Edits to a nanobody directed at Salinarchaeum CheW

The target is CheW from Salinarchaeum, a member of the protein family that couples chemotaxis receptors to their kinase. The site combines strand residues with a short helical stretch, nearby loops and the N-terminal tail, and it offers both hydrophobic and acidic side chains.

Target sequence: MGDPGGAGASGIDVLPLHVGEGTYAVKLDRVATVLRTGVLDDVEHGTVIDLAEHTIEIAAAATLLGERSTEESAVVVFHGKGTNGHVPGWLVTDVGDPTAIEEVKPTVGSIRHVRGKVLLDDESVVLVDPIRIHRQ

Starting nanobody sequence: QVQLQESGGGLVQAGGSLRLSCAASGSISTFDQATWYRQAPGKQREWVATMFSLGSKLYASSVEGRFTLSRDNAKNTVYLQMNSLKPEDTAVYYCNLKKGDSSYWGQGTQVTVSS

Modelled complex:
Amino acid sequence: MGDPGGAGASGIDVLPLHVGEGTYAVKLDRVATVLRTGVLDDVEHGTVIDLAEHTIEIAAAATLLGERSTEESAVVVFHGKGTNGHVPGWLVTDVGDPTAIEEVKPTVGSIRHVRGKVLLDDESVVLVDPIRIHRQ
Amino acid sequence: QVQLQESGGGLVQAGGSLRLSCAASGSISTFDQATWYRQAPGKQREWVATMFSLGSKLYASSVEGRFTLSRDNAKNTVYLQMNSLKPEDTAVYYCNLKKGDSSYWGQGTQVTVSS
């Protein structure tokens, strides 16, 4: 028994991330939670917060991805842990609607921590590995 | 293996409300995500809403403000409260639970919204 909409296909849902003027994607199954404006006042790159039973290390995605910072409206918290056992949380400008993806196109060369490119609403965007990026 | 059964669908007039239930045969407190999808005849599956393991919720733009996710761990059930229903909400609604690489689906419940 599998996915009723296409269990044998790619079956990848991604969460679009808006970071400054850029758009990126992460696999939805890597997302532990998304927190909205008003919940995390006074957080910035480098902030460490406690949420439930987890310690979250906040990073500005714009800083990590080399984008120009804009007003962030969300923190995306990922499954996984950094060196100190903290859970990564990314400040982003906004998140888009999760989207099912049929194909991940590989990239060539030394583009670090990129899993490939995906097509979102006719736009090719980079699918990133947030844990590896966060640890760098 | 966890089995899921959706219920609560039916025929309702536009503006009405329905509450969908997704009952699991095992504990739901350990799943990473609980998601509702919908699929109208001849269309691709559409993501509707996800409840994450830490309790936050994300909704499709088309349903935000009208639909609400909740869960009852004691009953091993996830709910989707659907208010202010529109004809475009007509679809079969599917519940999905994910834990690690495992993904569990129900068989779906039909929602029909008449104008």
């Amino acid at each position: 028994m599998g996915d009723p909409g296409g269990a044998g296909a790619s079956g990848i849902d991604v969460l679009p991330l808006h970071v400054g003027e850029g758009t990126y994607a992460v696999k939805l199954d890597r997302v532990a939670t998304v927190l909205r404006t008003g919940v995390l006042d006074d957080v910035e790159h480098g902030t460490v917060i406690d949420l439930a039973e987890h310690t979250i290390e906040i990073a500005a995605a714009a800083t990590l991805l080399g984008e120009r910072s804009t007003e962030e409206s969300a923190v995306v918290v990922f499954h996984g842990k950094g060196t100190n056992g903290h859970v990564p949380g990314w400040l982003v400008t906004d998140v888009g609607d999760p989207t099912a993806i049929e194909e991940v196109k590989p990239t060539v060369g030394s583009i670090r921590h990129v899993r490939g490119k995906v097509l979102l609403d006719d736009e090719s965007v980079v699918l990133v590995d947030p844990i590896r990026i966060h640890r760098q | 293996q966890v089995q899921l059964q959706e219920s609560g669908g039916g025929l309702v007039q536009a503006g009405g409300s329905l509450r969908l239930s997704c009952a699991a045969s095992g504990s739901i407190s350990t799943f990473d995500q609980a998601t509702w999808y919908r699929q109208a005849p001849g269309k691709q599956r559409e993501w509707v809403a996800t409840m994450f393991s830490l309790g936050s919720k994300l909704y499709a733009s088309s349903v935000e403000g009208r639909f609400t996710l909740s869960r009852d761990n004691a009953k091993n059930t996830v709910y989707l409260q659907m208010n202010s229903l529109k004809p475009e909400d007509t679809a079969v609604y599917y519940c999905n639970l994910k834990k690690g690489d495992s993904s569990y689906w129900g068989q779906g419940t039909q929602v029909t919204v008449s104008s």

All structures and changes in binding described here come from computation, and none has been measured. Residues are numbered sequentially along each chain, without an antibody numbering scheme.

In the starting complex, the nanobody's CDR2 lies against the target strand at A32 to V34, with CDR1 beside it. The framework also contributes: R45 forms salt bridges with target D3 and D13, W47 rests on target D97 and P98, and Y94 and W105 meet target P4. Each candidate is made from, and compared with, the best design so far, called the parent sequence.

The first candidate carries L54D/S56D in CDR2. L54 lies against target T33 and H54, while S56 hydrogen-bonds to T33 and the V34 backbone. The pair is predicted to impair binding severely, and no reliable pose emerges. Placing two carboxylates against the strand probably carries a high desolvation cost, although the effects of the edits cannot be separated.

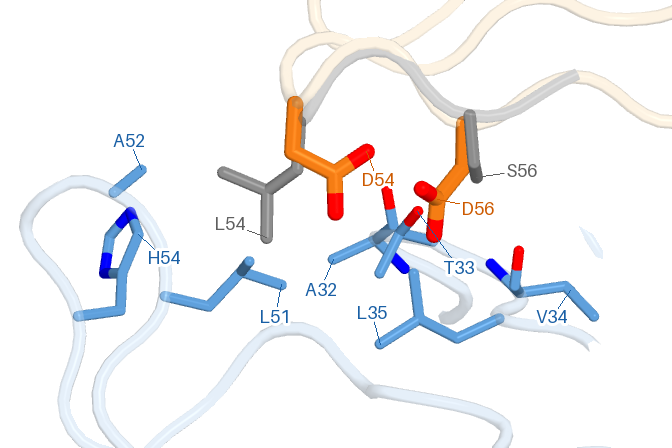
L54D/S56D is overlaid on the earlier pose near target A32 to L35 and H54, with old side chains gray, new ones orange and target residues blue. These views use one predicted model apiece and draw its polar contacts as dashes; a bond that most other predictions lack is treated as absent in the text.

F52Y adds a hydroxyl to the CDR2 ring that sits among target L28, V31, A32, T33 and V34. Predicted affinity is much lower. The complex cannot be modelled with confidence, but a plausible reason is that this largely nonpolar patch offers the hydroxyl neither room nor a partner.

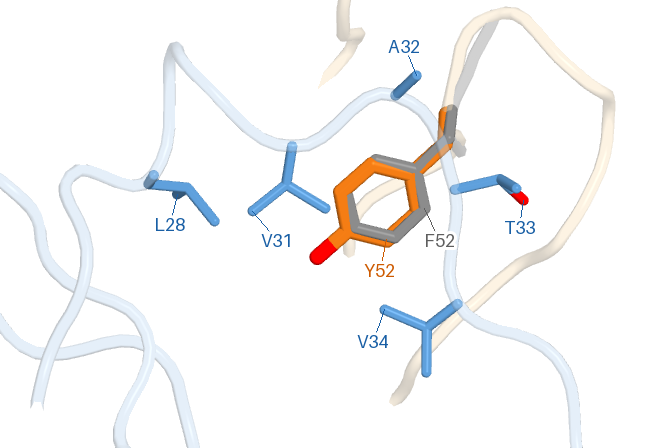
F52Y is shown with target L28 and V31 to V34.

L54N replaces the leucine touching target T33 and H54 with a polar amide of similar size. This candidate is expected to be a far weaker binder. Its placement on the target is uncertain, and the result suggests that position 54 needs hydrophobic surface, since even an uncharged polar replacement is costly.

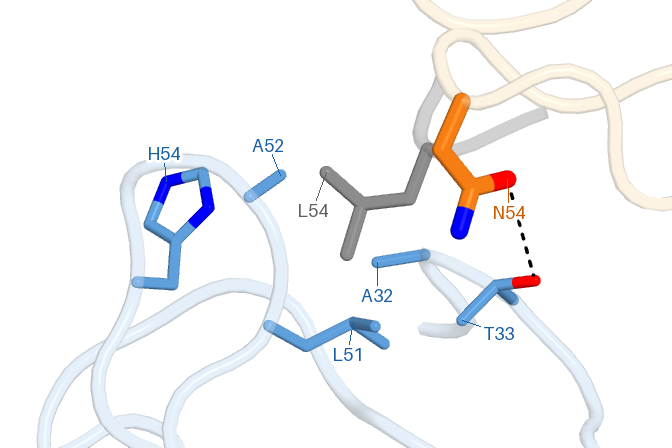
L54N is shown with target A32, T33, L51, A52 and H54.

In CDR1, Q33Y replaces a glutamine that hydrogen-bonds to the backbone of target L28 and V31. The edit is predicted to improve binding and enters the parent sequence. Y33 hydrogen-bonds to target D13 and lies against D13, L28 and D29. The pose also shifts: binder L54 gains packing and a backbone hydrogen bond with target A32, while binder D32, F52 and L54 lose their packing against H79, A32 and H54, respectively. The gain may come from a side chain that combines a broad ring with a polar tip, from the new pose, or from both.

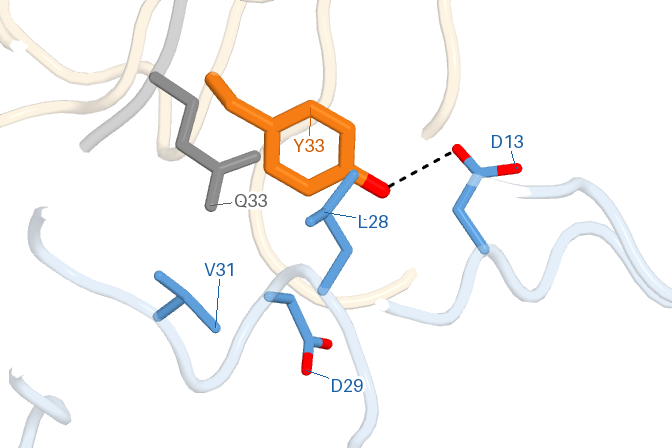
Q33Y is shown with target D13, L28, D29 and V31.

D32L alters the neighboring CDR1 residue, an aspartate that now only grazes target D29. Predicted affinity is much higher, and the edit is carried forward alongside Q33Y. L32 rests against target H79, binder F52 regains A32, and binder S56 settles against T33 and V34. The leucine probably helps both by removing a negative charge near D29 and by supplying nonpolar surface for the histidine ring.

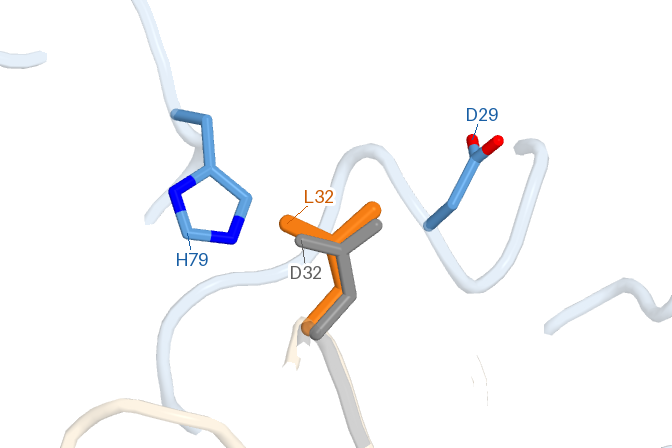
D32L is shown with target D29 and H79.

S53Q/S56G changes two CDR2 serines. S53 makes only marginal contact with target A32 and H79, whereas S56 both packs against and hydrogen-bonds to T33 and V34. Together the edits are expected to help, and both join the parent sequence. Q53 reaches target H79, and G56 hydrogen-bonds to T33 through its backbone. A longer reach at 53 or a closer fit at 56 could explain the gain, but neither edit is tested alone.

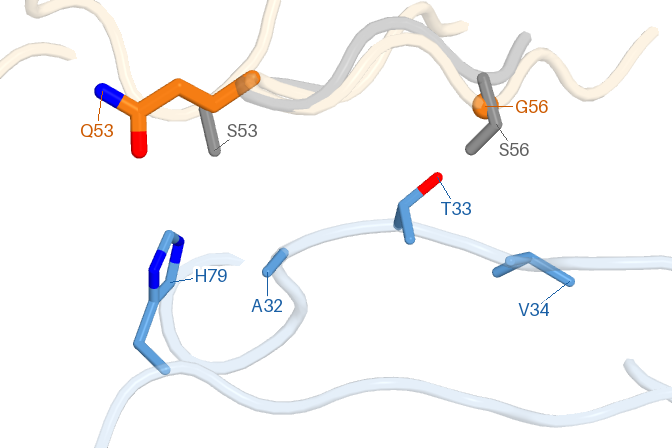
S53Q/S56G is shown with target A32, T33, V34 and H79.

Y33G removes the tyrosine side chain that bonds to target D13 and covers L28 and D29. A much weaker binder is expected. The glycine keeps no stable contact with the target, which supports the view that the side chain at 33 is an important anchor.

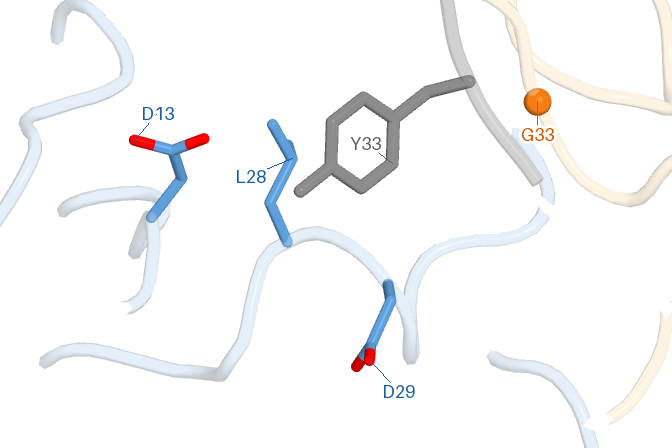
Y33G is shown with target D13, L28 and D29.

L58Y enlarges a CDR2 leucine seated against target V95 and P98. The edit is predicted to impair binding greatly. The tyrosine keeps those contacts, adds G96 and hydrogen-bonds to the backbone of V95 and G96. Elsewhere, however, binder R45 loses its salt bridge to target D3, and binder W105 leaves G2 and D3. The larger ring may displace the nanobody enough to outweigh its local gains.

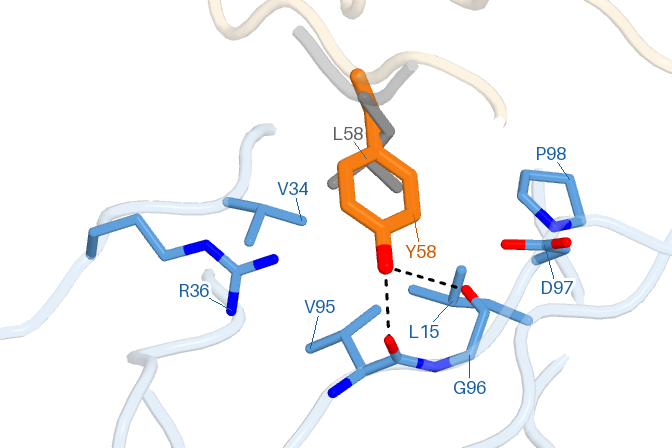
L58Y is shown with target L15, V34, R36 and V95 to P98.

L54F/K98Y introduces two aromatic residues. L54 contacts target A32, T33 and H54 and shares a backbone hydrogen bond with A32, while K98 in CDR3 scarcely reaches target G11 and D29. Predicted affinity is essentially unchanged, so the parent sequence stays. F54 reproduces the leucine's contacts, and Y98 lies against D29 and hydrogen-bonds to it. Both edits may be neutral, or their effects may cancel.

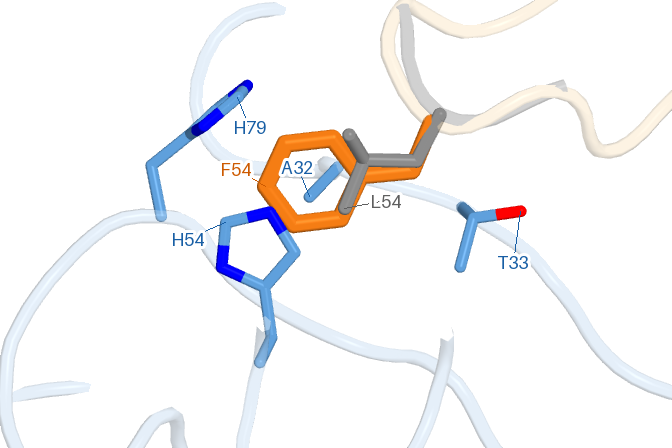
L54F is shown with target A32, T33, H54 and H79.

G56L puts a branched side chain on the glycine whose backbone bonds to target T33. This is expected to hurt binding badly, and no dependable pose is found. Because serine and glycine are both accommodated here, the likely problem is a shortage of space beside the target strand.

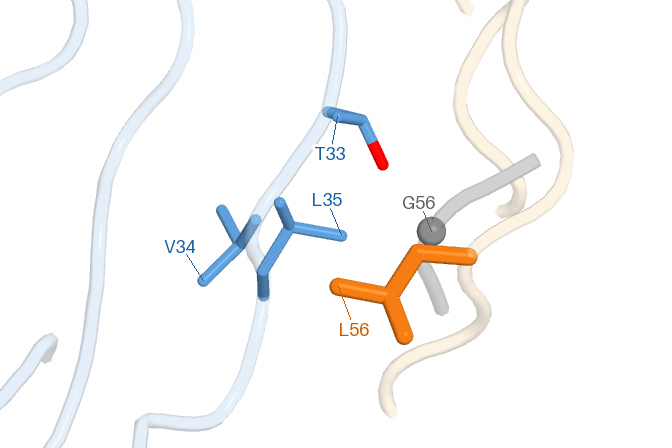
G56L is shown with target T33, V34 and L35.

L58F exchanges the leucine on target V95 and P98 for a ring without a hydroxyl. Predicted affinity is far lower. F58 retains both contacts and extends to target L15 and V34, but binder F52 loses V34 and binder W105 loses G2. Taken with L58Y, this points to aromatic bulk at 58 disturbing the fit elsewhere.

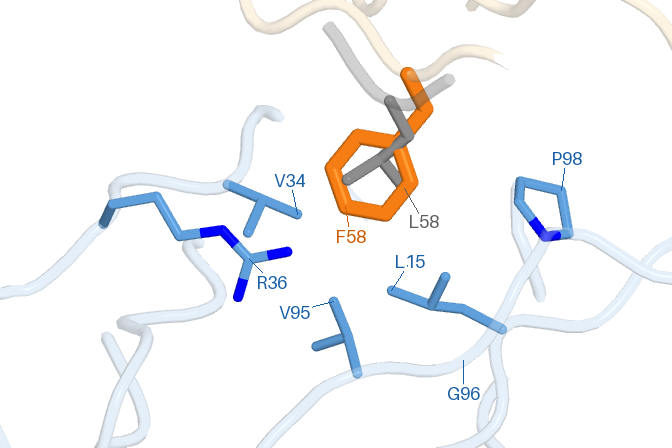
L58F is shown with target L15, V34, R36, V95, G96 and P98.

L32F/F52H changes the leucine against target D29 and H79 together with the phenylalanine against L28 and V31 to V34. The candidate is expected to be a much weaker binder, and its pose is unresolved. A polar ring at 52 may be unfavorable, as F52Y suggests, but crowding from F32 could also contribute.

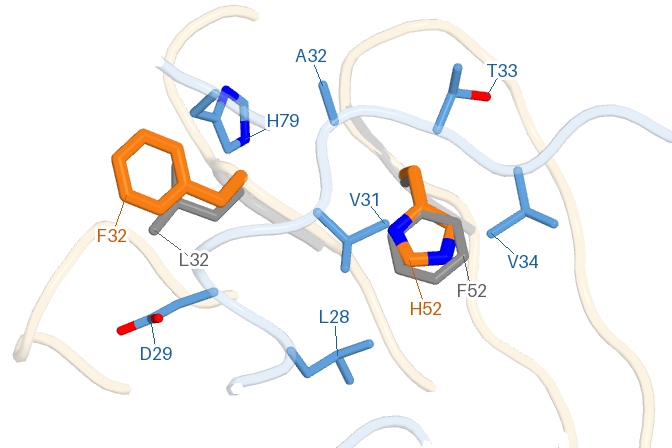
L32F/F52H is shown with target L28, D29, V31 to V34 and H79.

L54Y places a phenol where leucine meets target A32, T33 and H54. Binding is predicted to stay about the same, and the edit is not retained. Y54 preserves those contacts and the backbone bond to A32 and also reaches H79, while binder W105 loses target G2. This position appears to accept a hydroxyl as long as substantial nonpolar surface remains.

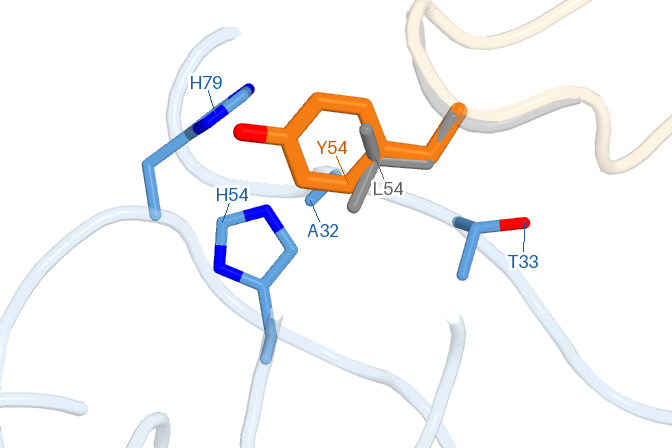
L54Y is shown with target A32, T33, H54 and H79.

F52L substitutes a smaller hydrophobic side chain for the ring on target L28 and V31 to V34. Little change in affinity is predicted, and the parent sequence keeps F52. L52 contacts only V31 and T33, and binder L58 loses target V95. The thinner contacts do not explain the neutral result, although it suggests that nonpolar character matters more here than aromaticity.

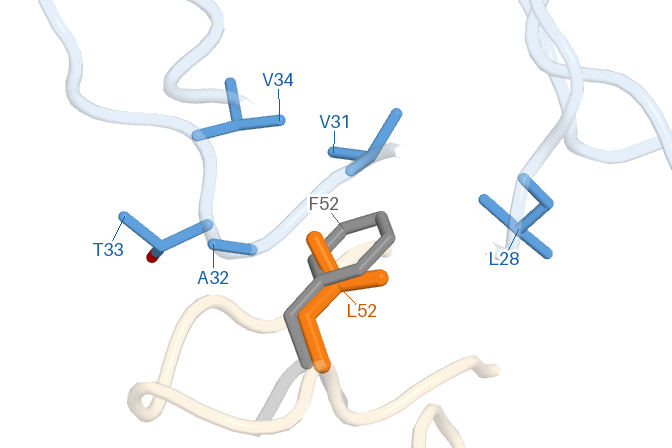
F52L is shown with target L28 and V31 to V34.

Y33I puts an aliphatic residue in place of the tyrosine that engages target D13, L28 and D29. The edit is predicted to impair binding and is set aside. I33 still touches L28 and D29 but cannot hydrogen-bond to D13, which instead forms a salt bridge with binder K98. The retained packing may be why the penalty is smaller than for glycine.

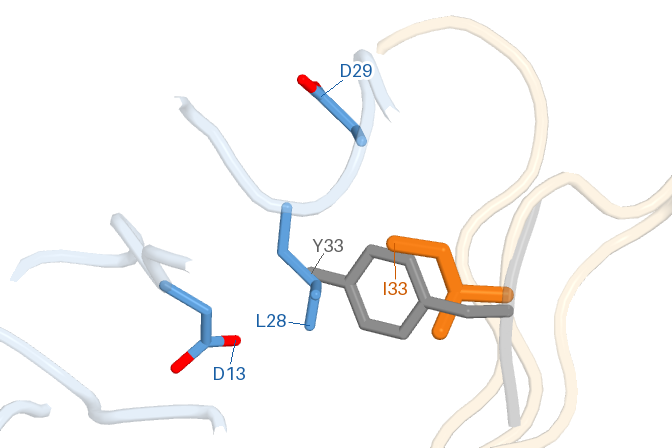
Y33I is shown with target D13, L28 and D29.

The best design overall carries D32L/Q33Y/S53Q/S56G. Its interface is modelled with confidence, and it is expected to be a much stronger binder than the starting nanobody.

Final sequence: QVQLQESGGGLVQAGGSLRLSCAASGSISTFLYATWYRQAPGKQREWVATMFQLGGKLYASSVEGRFTLSRDNAKNTVYLQMNSLKPEDTAVYYCNLKKGDSSYWGQGTQVTVSS

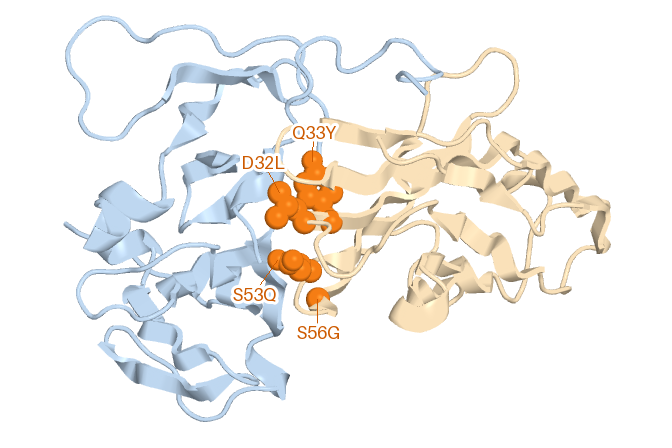
The final complex is shown with the target pale blue, the binder pale orange and the side chains that differ from the start as orange spheres.

For this target, the predictions favor an interface carried by CDR1 and CDR2. In CDR1, they favor leucine over aspartate at 32, beside target D29 and H79, and tyrosine at 33, where it can both cover L28 and D29 and hydrogen-bond to D13. In CDR2, position 52 suits a nonpolar residue, either phenylalanine or leucine, and 54 suits leucine or an aromatic ring, with its backbone bonded to target A32. Glutamine at 53 and glycine at 56 are favored as a pair, and leucine is preferred at 58. Framework residues complete the modelled interface, with W47 on target D97 and P98 and with R45, Y94, W105 and Q107 along the target's N-terminal tail, although no edit tests them.

The predictions disfavor polar rings at 52, small polar residues at 54, bulk at 56, aromatic rings at 58, paired acidic residues at 54 and 56, and loss of the tyrosine at 33. Extra contacts at one position do not by themselves raise predicted affinity, particularly when contacts elsewhere are lost.